The target is a DinB-like domain-containing protein from Ktedonobacter, possibly a single domain of it. Its site combines helical surface with neighbouring loops and offers hydrophobic, polar and acidic side chains. The binder was a 123-residue nanobody, numbered sequentially along its chain rather than by an antibody scheme.

Target sequence: MFDTTRKEYLLSLIQSEHARLEALLQPLSQQQMLQSGVAGSWSIKDILAHLTWWEQAMISEIVHGIELDPGLQGEPWSTERANALTVEAKRSTPLAAILSEFTNSYSQIVNMLESLEEKDLASAELFEHLANNTGRHYAEHRQMIESWLSL

Starting binder: QVQLQESGGGLVQAGGSLRLSCAASERTLFIAAMGWFRQAPGREREFLAQIYWKSGSTYYAESVKDRTTISRDNAKNTVYLEMNNLNADDTGIYFCAARYFGKRRTPDSYSYWGQGTQVTVSS

Predicted starting complex, target first:
Amino acid sequence: MFDTTRKEYLLSLIQSEHARLEALLQPLSQQQMLQSGVAGSWSIKDILAHLTWWEQAMISEIVHGIELDPGLQGEPWSTERANALTVEAKRSTPLAAILSEFTNSYSQIVNMLESLEEKDLASAELFEHLANNTGRHYAEHRQMIESWLSL
Amino acid sequence: QVQLQESGGGLVQAGGSLRLSCAASERTLFIAAMGWFRQAPGREREFLAQIYWKSGSTYYAESVKDRTTISRDNAKNTVYLEMNNLNADDTGIYFCAARYFGKRRTPDSYSYWGQGTQVTVSS
Repeated sequence: MFDTTRKEYLLSLIQSEHARLEALLQPLSQQQMLQSGVAGSWSIKDILAHLTWWEQAMISEIVHGIELDPGLQGEPWSTERANALTVEAKRSTPLAAILSEFTNSYSQIVNMLESLEEKDLASAELFEHLANNTGRHYAEHRQMIESWLSL
Repeated sequence: QVQLQESGGGLVQAGGSLRLSCAASERTLFIAAMGWFRQAPGREREFLAQIYWKSGSTYYAESVKDRTTISRDNAKNTVYLEMNNLNADDTGIYFCAARYFGKRRTPDSYSYWGQGTQVTVSS
């Protein structure tokens, strides 16, 4: 019996959750994608922008050593505030562009995860941070969308 | 897995300067940044400065930014803290810390820590 490596776990999870999310969204109309109230005041479009921003922030910090500013401009850090600012910044962006950005960002995250070596993942803390900010993040929002659609 | 070793602490005269070093046993892709903290007696650990290995971008606590410099030598896996114009309030244990990523510069955002080096500022 073969155990799953930490790298295989991270890749398998984000790929499966991405596929599940795409399947969930494929039959939806544009109106459904834009309707507010899926997660708090957010629409599905807002959720996709939110996932994309955090992926790009992770790539920027890990690959480039650059912290993305969510628009706090020197304010003390607040994840809730950062989420609100980054989603609002994308509110006027067309849905088609949000979908394209989401797809491109997913590919970049997969590429980053593919570059990992198992020695990098020996730290449980790093492994959990990566899991929580990639595939598990997709799963969390997929479940919110599923809940909304069952209504 | 990453081991951090501070050096350069000791007794310093008020108005003087300190220069601390922190050697890291290794760097991985995900140890993106190094930071310096200090802990005065009876107080919480306080963020001083952070530097990214790759970009060299620096961040400083507002209270010390005018007299503090963080730097790095990538070839030696070493970061440095220089602080000038010391006073008694600068007495404490100075810690080097490493982090993967995060948006807060608080102790809980850093994953690896050195044992610390004592700095005592005499009046």

All structures and changes in binding were computed, not measured. Each design was built on the running best, initially the starting binder, and compared with it.

We began with Y100P in CDR3. Binder Tyr100 hydrogen-bonded to target Ser123 and packed against Glu125 and Leu126. The predicted outcome was a loss of binding. No reliable pose emerged, but proline lacks both the aromatic ring and the hydroxyl, and it also constrains the backbone.

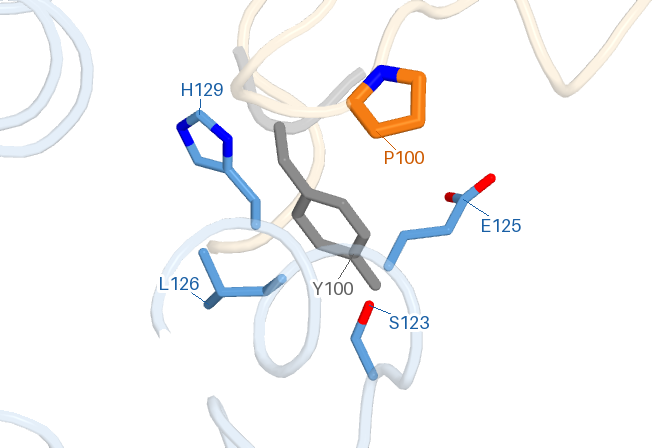
Y100P near target Ser123, Glu125 and Leu126, with the old side chain gray, the new one orange and target residues blue. Here and below, any dashes link polar atoms that lie close in one sampled model; the text goes by what most predictions agree on, which may be fewer bonds.

The next design paired Y100N, at that same tyrosine, with K103I. Binder Lys103, also in CDR3, formed a salt bridge with target Glu61 and lay against Trp77. The pair produced much looser predicted binding, with no dependable pose. Losing a ring and a positive charge together may explain this, though this design alone could not apportion the cost.

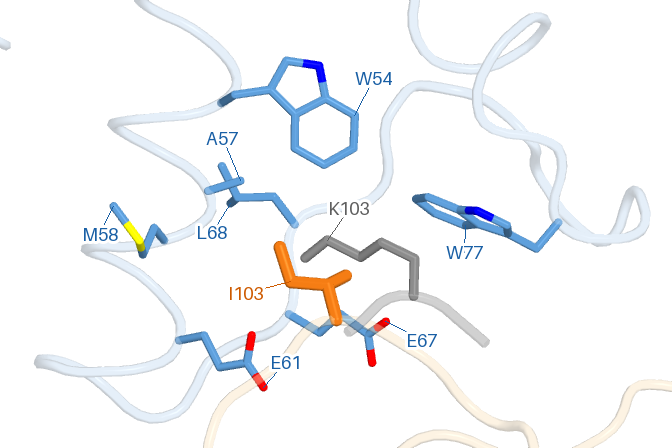
K103I near target Glu61, Glu67 and Trp77.

In CDR2, S55N replaced a serine that rested on target Gly65 and hydrogen-bonded to its backbone. Carrying S55N, the binder formed a weaker predicted interaction than the running best. Its placement was uncertain; asparagine may be too long for so close an approach to the backbone.

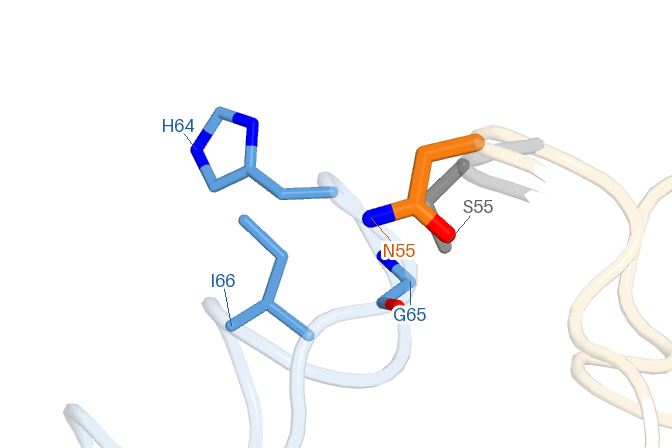
S55N, laid onto the earlier pose, near target His64, Gly65 and Ile66.

Y100N was then tried alone, removing the ring that lay on target Glu125 and Leu126. Per the model, it probably impaired recognition, and the pose was unresolved. Asparagine can hydrogen-bond but offers little packing surface. The loss was smaller than for the earlier pair, suggesting that K103I had added a cost there.

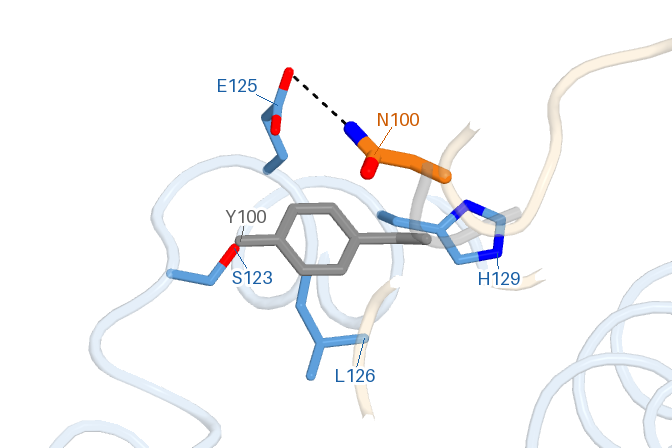
Y100N near target Ser123, Glu125 and Leu126.

Y100W put a larger aromatic in place of the tyrosine bonded to target Ser123. Binding was expected to decrease relative to the running best. No trustworthy pose was found, but aromatic character alone seemed insufficient; tyrosine's size or hydroxyl may matter too.

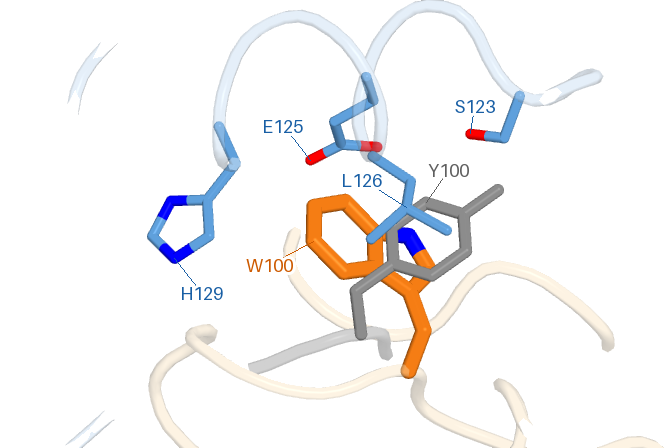
Y100W near target Ser123, Leu126 and His129.

K103W replaced the binder lysine that touched target Glu61 and Trp77. It rendered the binder less potent in the prediction, without a clear pose. Like isoleucine, tryptophan removes a positive charge that presumably suits this acidic neighbourhood.

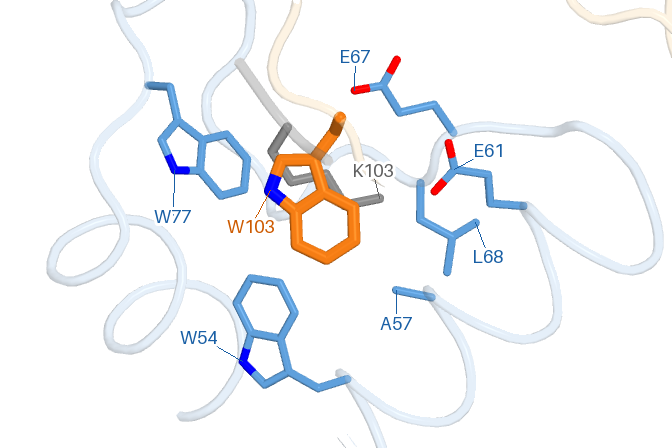
K103W near target Glu61, Glu67 and Trp77.

Y59H altered a CDR2 tyrosine that packed against target Glu67. The computed outcome was a loss of binding. The smaller, more polar ring may cover the glutamate less well, although no pose was firm enough to check this.

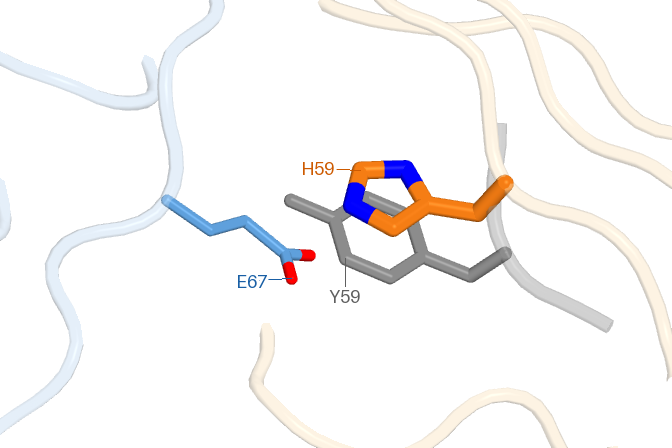
Y59H near target Glu67.

K103R exchanged the lysine bridging to target Glu61 for arginine. Compared with the running best, it produced tighter predicted binding and was carried forward. Arg103 packed on target Glu67 and Trp77 and hydrogen-bonded to the Leu68 backbone. Arginine keeps the charge while adding a flat, hydrogen-bonding group. That apparently outweighed the lost salt bridges from binder positions 103 and 99 to Glu61, and some lost packing by binder Tyr100 and Phe101.

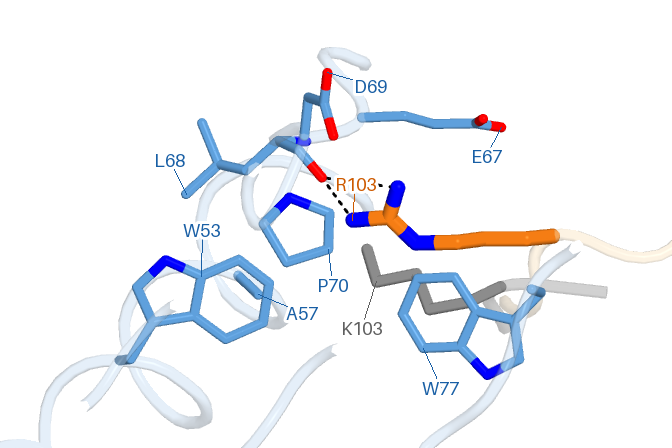
K103R near target Glu67, Leu68 and Trp77.

F101Y added a hydroxyl to binder Phe101 in CDR3, which at this stage lay against target Glu125 and His129. The modelled interaction was weaker than that of the running best. Tyr101 kept those contacts, reached Leu126 and hydrogen-bonded to the Glu125 backbone, so the contacts did not explain the loss.

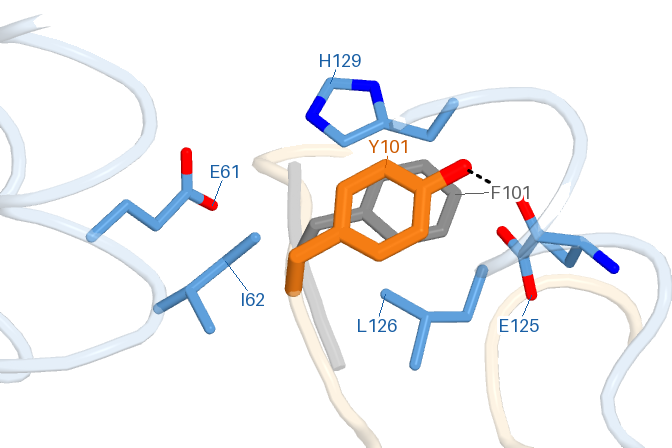
F101Y near target Glu125, Leu126 and His129.

L29F and F30I came together in CDR1. Binder Leu29 only grazed target Ile62 and Ser115, while Phe30 packed on Ile62, Met112, Leu116, Asp120 and Leu126. Per the model, the pair probably enhanced recognition, and both joined the running best. Phe29 now covered target Ile62, Val63, Met112 and Leu116, while Ile30 retained Ile62, Leu116 and Leu126. The pair probably filled this hydrophobic patch better, though neither substitution could be credited alone. Elsewhere, binder Gln50 bonded to target Glu67, and binder Arg99 regained its bridge to Glu61.

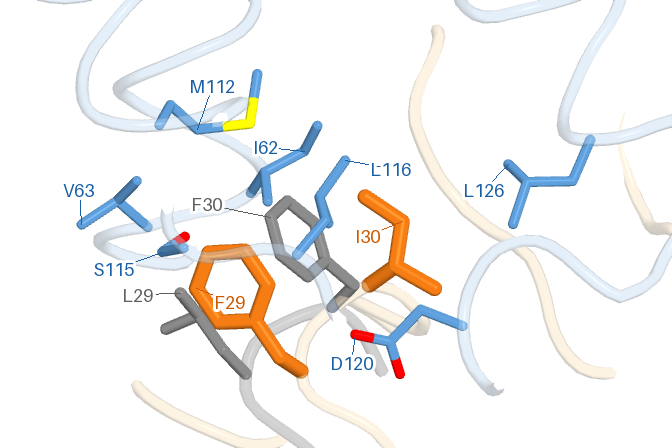
L29F and F30I near target Ile62, Val63, Met112, Leu116 and Leu126.

R27Q changed a CDR1 arginine that had no persistent contact with the target. Binding was expected to decrease. Gln27 made no steady contact either, but binder Phe29 lost target Ile62 and Met112, and binder Ile30 lost Leu116, while CDR3 gained some packing. The effect was presumably indirect, through loop shape or long-range attraction to an acidic surface.

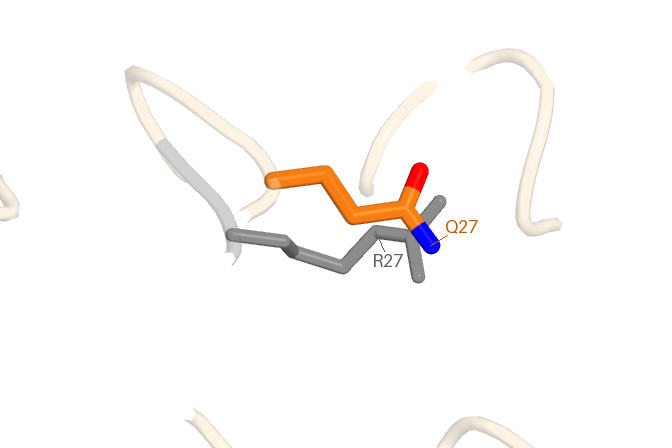
R27Q, with no target residue close enough to be drawn.

F29D and F30I's successor I30D placed aspartates where binder Phe29 and Ile30 covered the patch around target Ile62 and Leu116. Together they rendered the binder far less potent in the prediction. The pose shifted, Asp29 sat near the like-charged target Asp120, and Asp30 found no stable partner. Lost hydrophobic packing and charge repulsion probably both contributed.

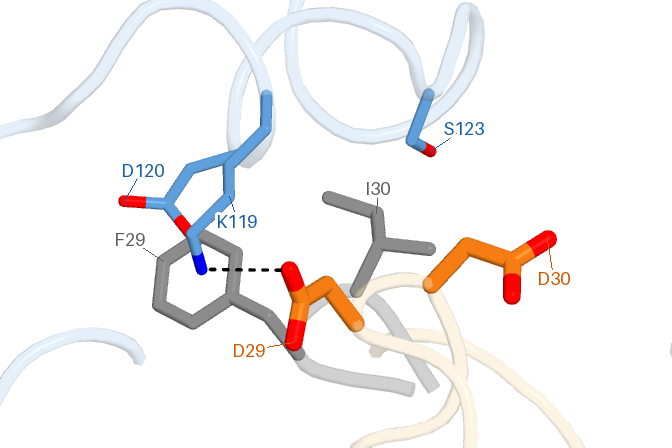
F29D and I30D near target Lys119, Asp120 and Ser123, with the old binder laid onto the new pose.

S55L was combined with Y100D. Binder Ser55 bonded to the target Gly65 backbone, and binder Tyr100 now packed on Leu126. The predicted outcome was a large loss of binding, with no credible pose. Leucine cannot make serine's hydrogen bond, and aspartate might be repelled by target Glu125, but their effects could not be separated.

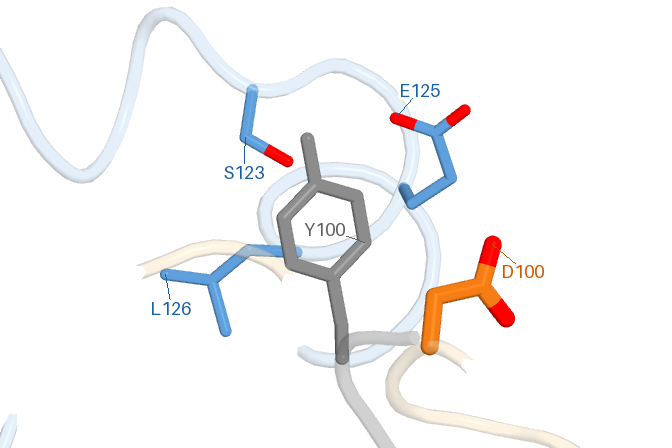
Y100D near target Ser123, Glu125 and Leu126.

Y100S put a small hydroxyl side chain in place of the ring on target Leu126. It produced looser predicted binding than the running best. Ser100 hydrogen-bonded to target Glu125 but no longer covered Leu126, and CDR1 traded contacts with Ile62, Met112 and Leu116 for others around Asp120. A hydroxyl without the ring apparently could not stand in for tyrosine.

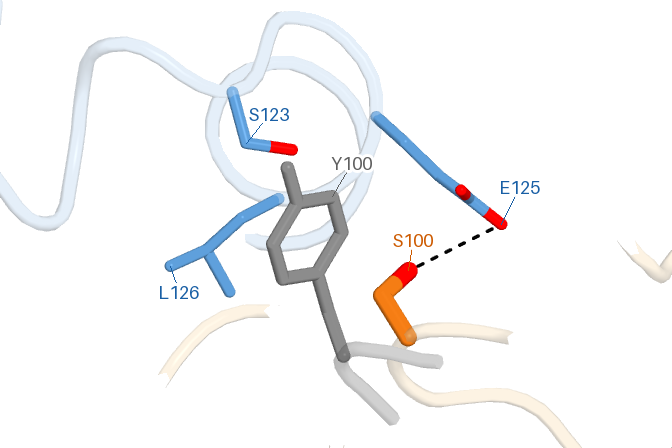
Y100S near target Ser123, Glu125 and Leu126.

A32T enlarged a CDR1 alanine that only brushed target Glu61 and Ile62. Carrying it, the binder formed a much stronger predicted interaction and became the running best. Thr32 packed on target Ile62, although binder Gln50 lost its bond to Glu67. The small branched side chain probably filled a gap, but that contact hardly explained the full size of the gain.

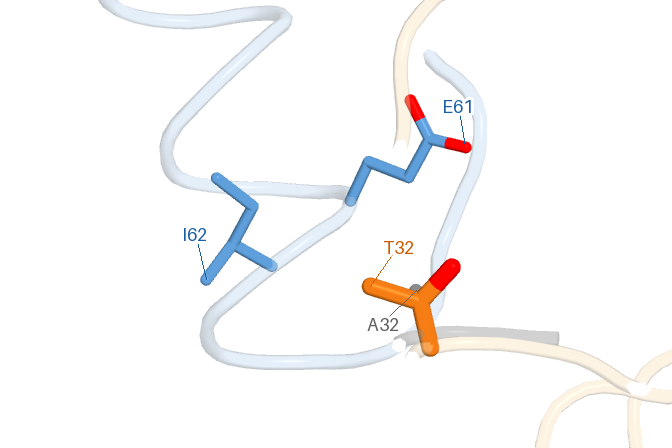
A32T near target Glu61 and Ile62.

F101Y was tried again in this new setting, where binder Phe101 packed on target Met58, Glu61, Ile62, His129 and Leu130 and bonded to His129 through its backbone. Per the model, it probably impaired recognition. Tyr101 kept the packing and hydrogen-bonded to His129, while binder Tyr100 lost its bond to target Ser123. In both settings, the added hydroxyl may have cost more to bury than its bonding repaid.

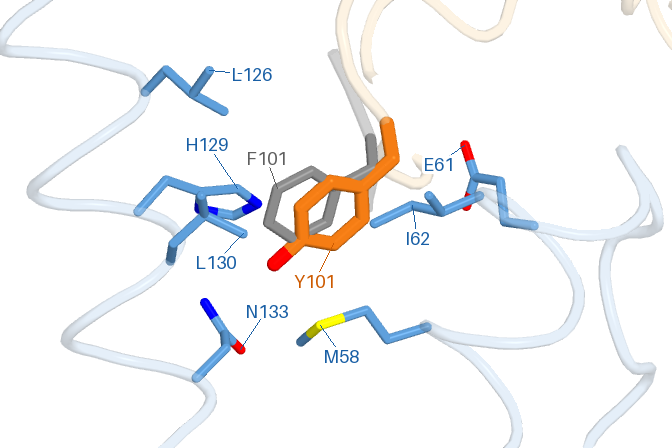
F101Y near target Met58, Ile62, His129 and Leu130.

The best design overall carried L29F, F30I, A32T and K103R. It was predicted to bind far better than the starting binder, with a confidently modelled interface.

Final sequence: QVQLQESGGGLVQAGGSLRLSCAASERTFIITAMGWFRQAPGREREFLAQIYWKSGSTYYAESVKDRTTISRDNAKNTVYLEMNNLNADDTGIYFCAARYFGRRRTPDSYSYWGQGTQVTVSS

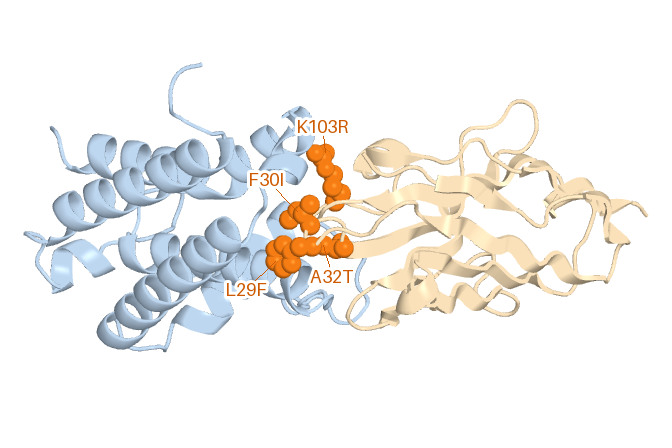
The final complex, with the target pale blue, the binder pale orange and the side chains that differ from the start as orange spheres.

For this target, the predictions favor close hydrophobic packing around Ile62, extending to Met112, Leu116 and Leu126. In the binder, that meant phenylalanine at 29 paired with isoleucine at 30, and a small branched threonine at 32. CDR3 did best with tyrosine at 100, whose ring covered target Leu126 and whose hydrogen bond reached Ser123, and with phenylalanine at 101 against target Met58, Ile62, His129 and Leu130.

Around target Glu61, Gly65 and Glu67, the predictions favor hydrogen-bond donors and positive charge. Binder Ser55 and Tyr59 were worth keeping, and Tyr52 and Arg105 made polar contacts, though neither was varied. Arginine was preferred at binder positions 27 and 103, even though neither appeared among the final steady contacts. The predictions argue against aspartates on the hydrophobic patch, bulky neutral residues at 103, larger side chains at 55, a hydroxyl at 101 and every replacement tried for Tyr100.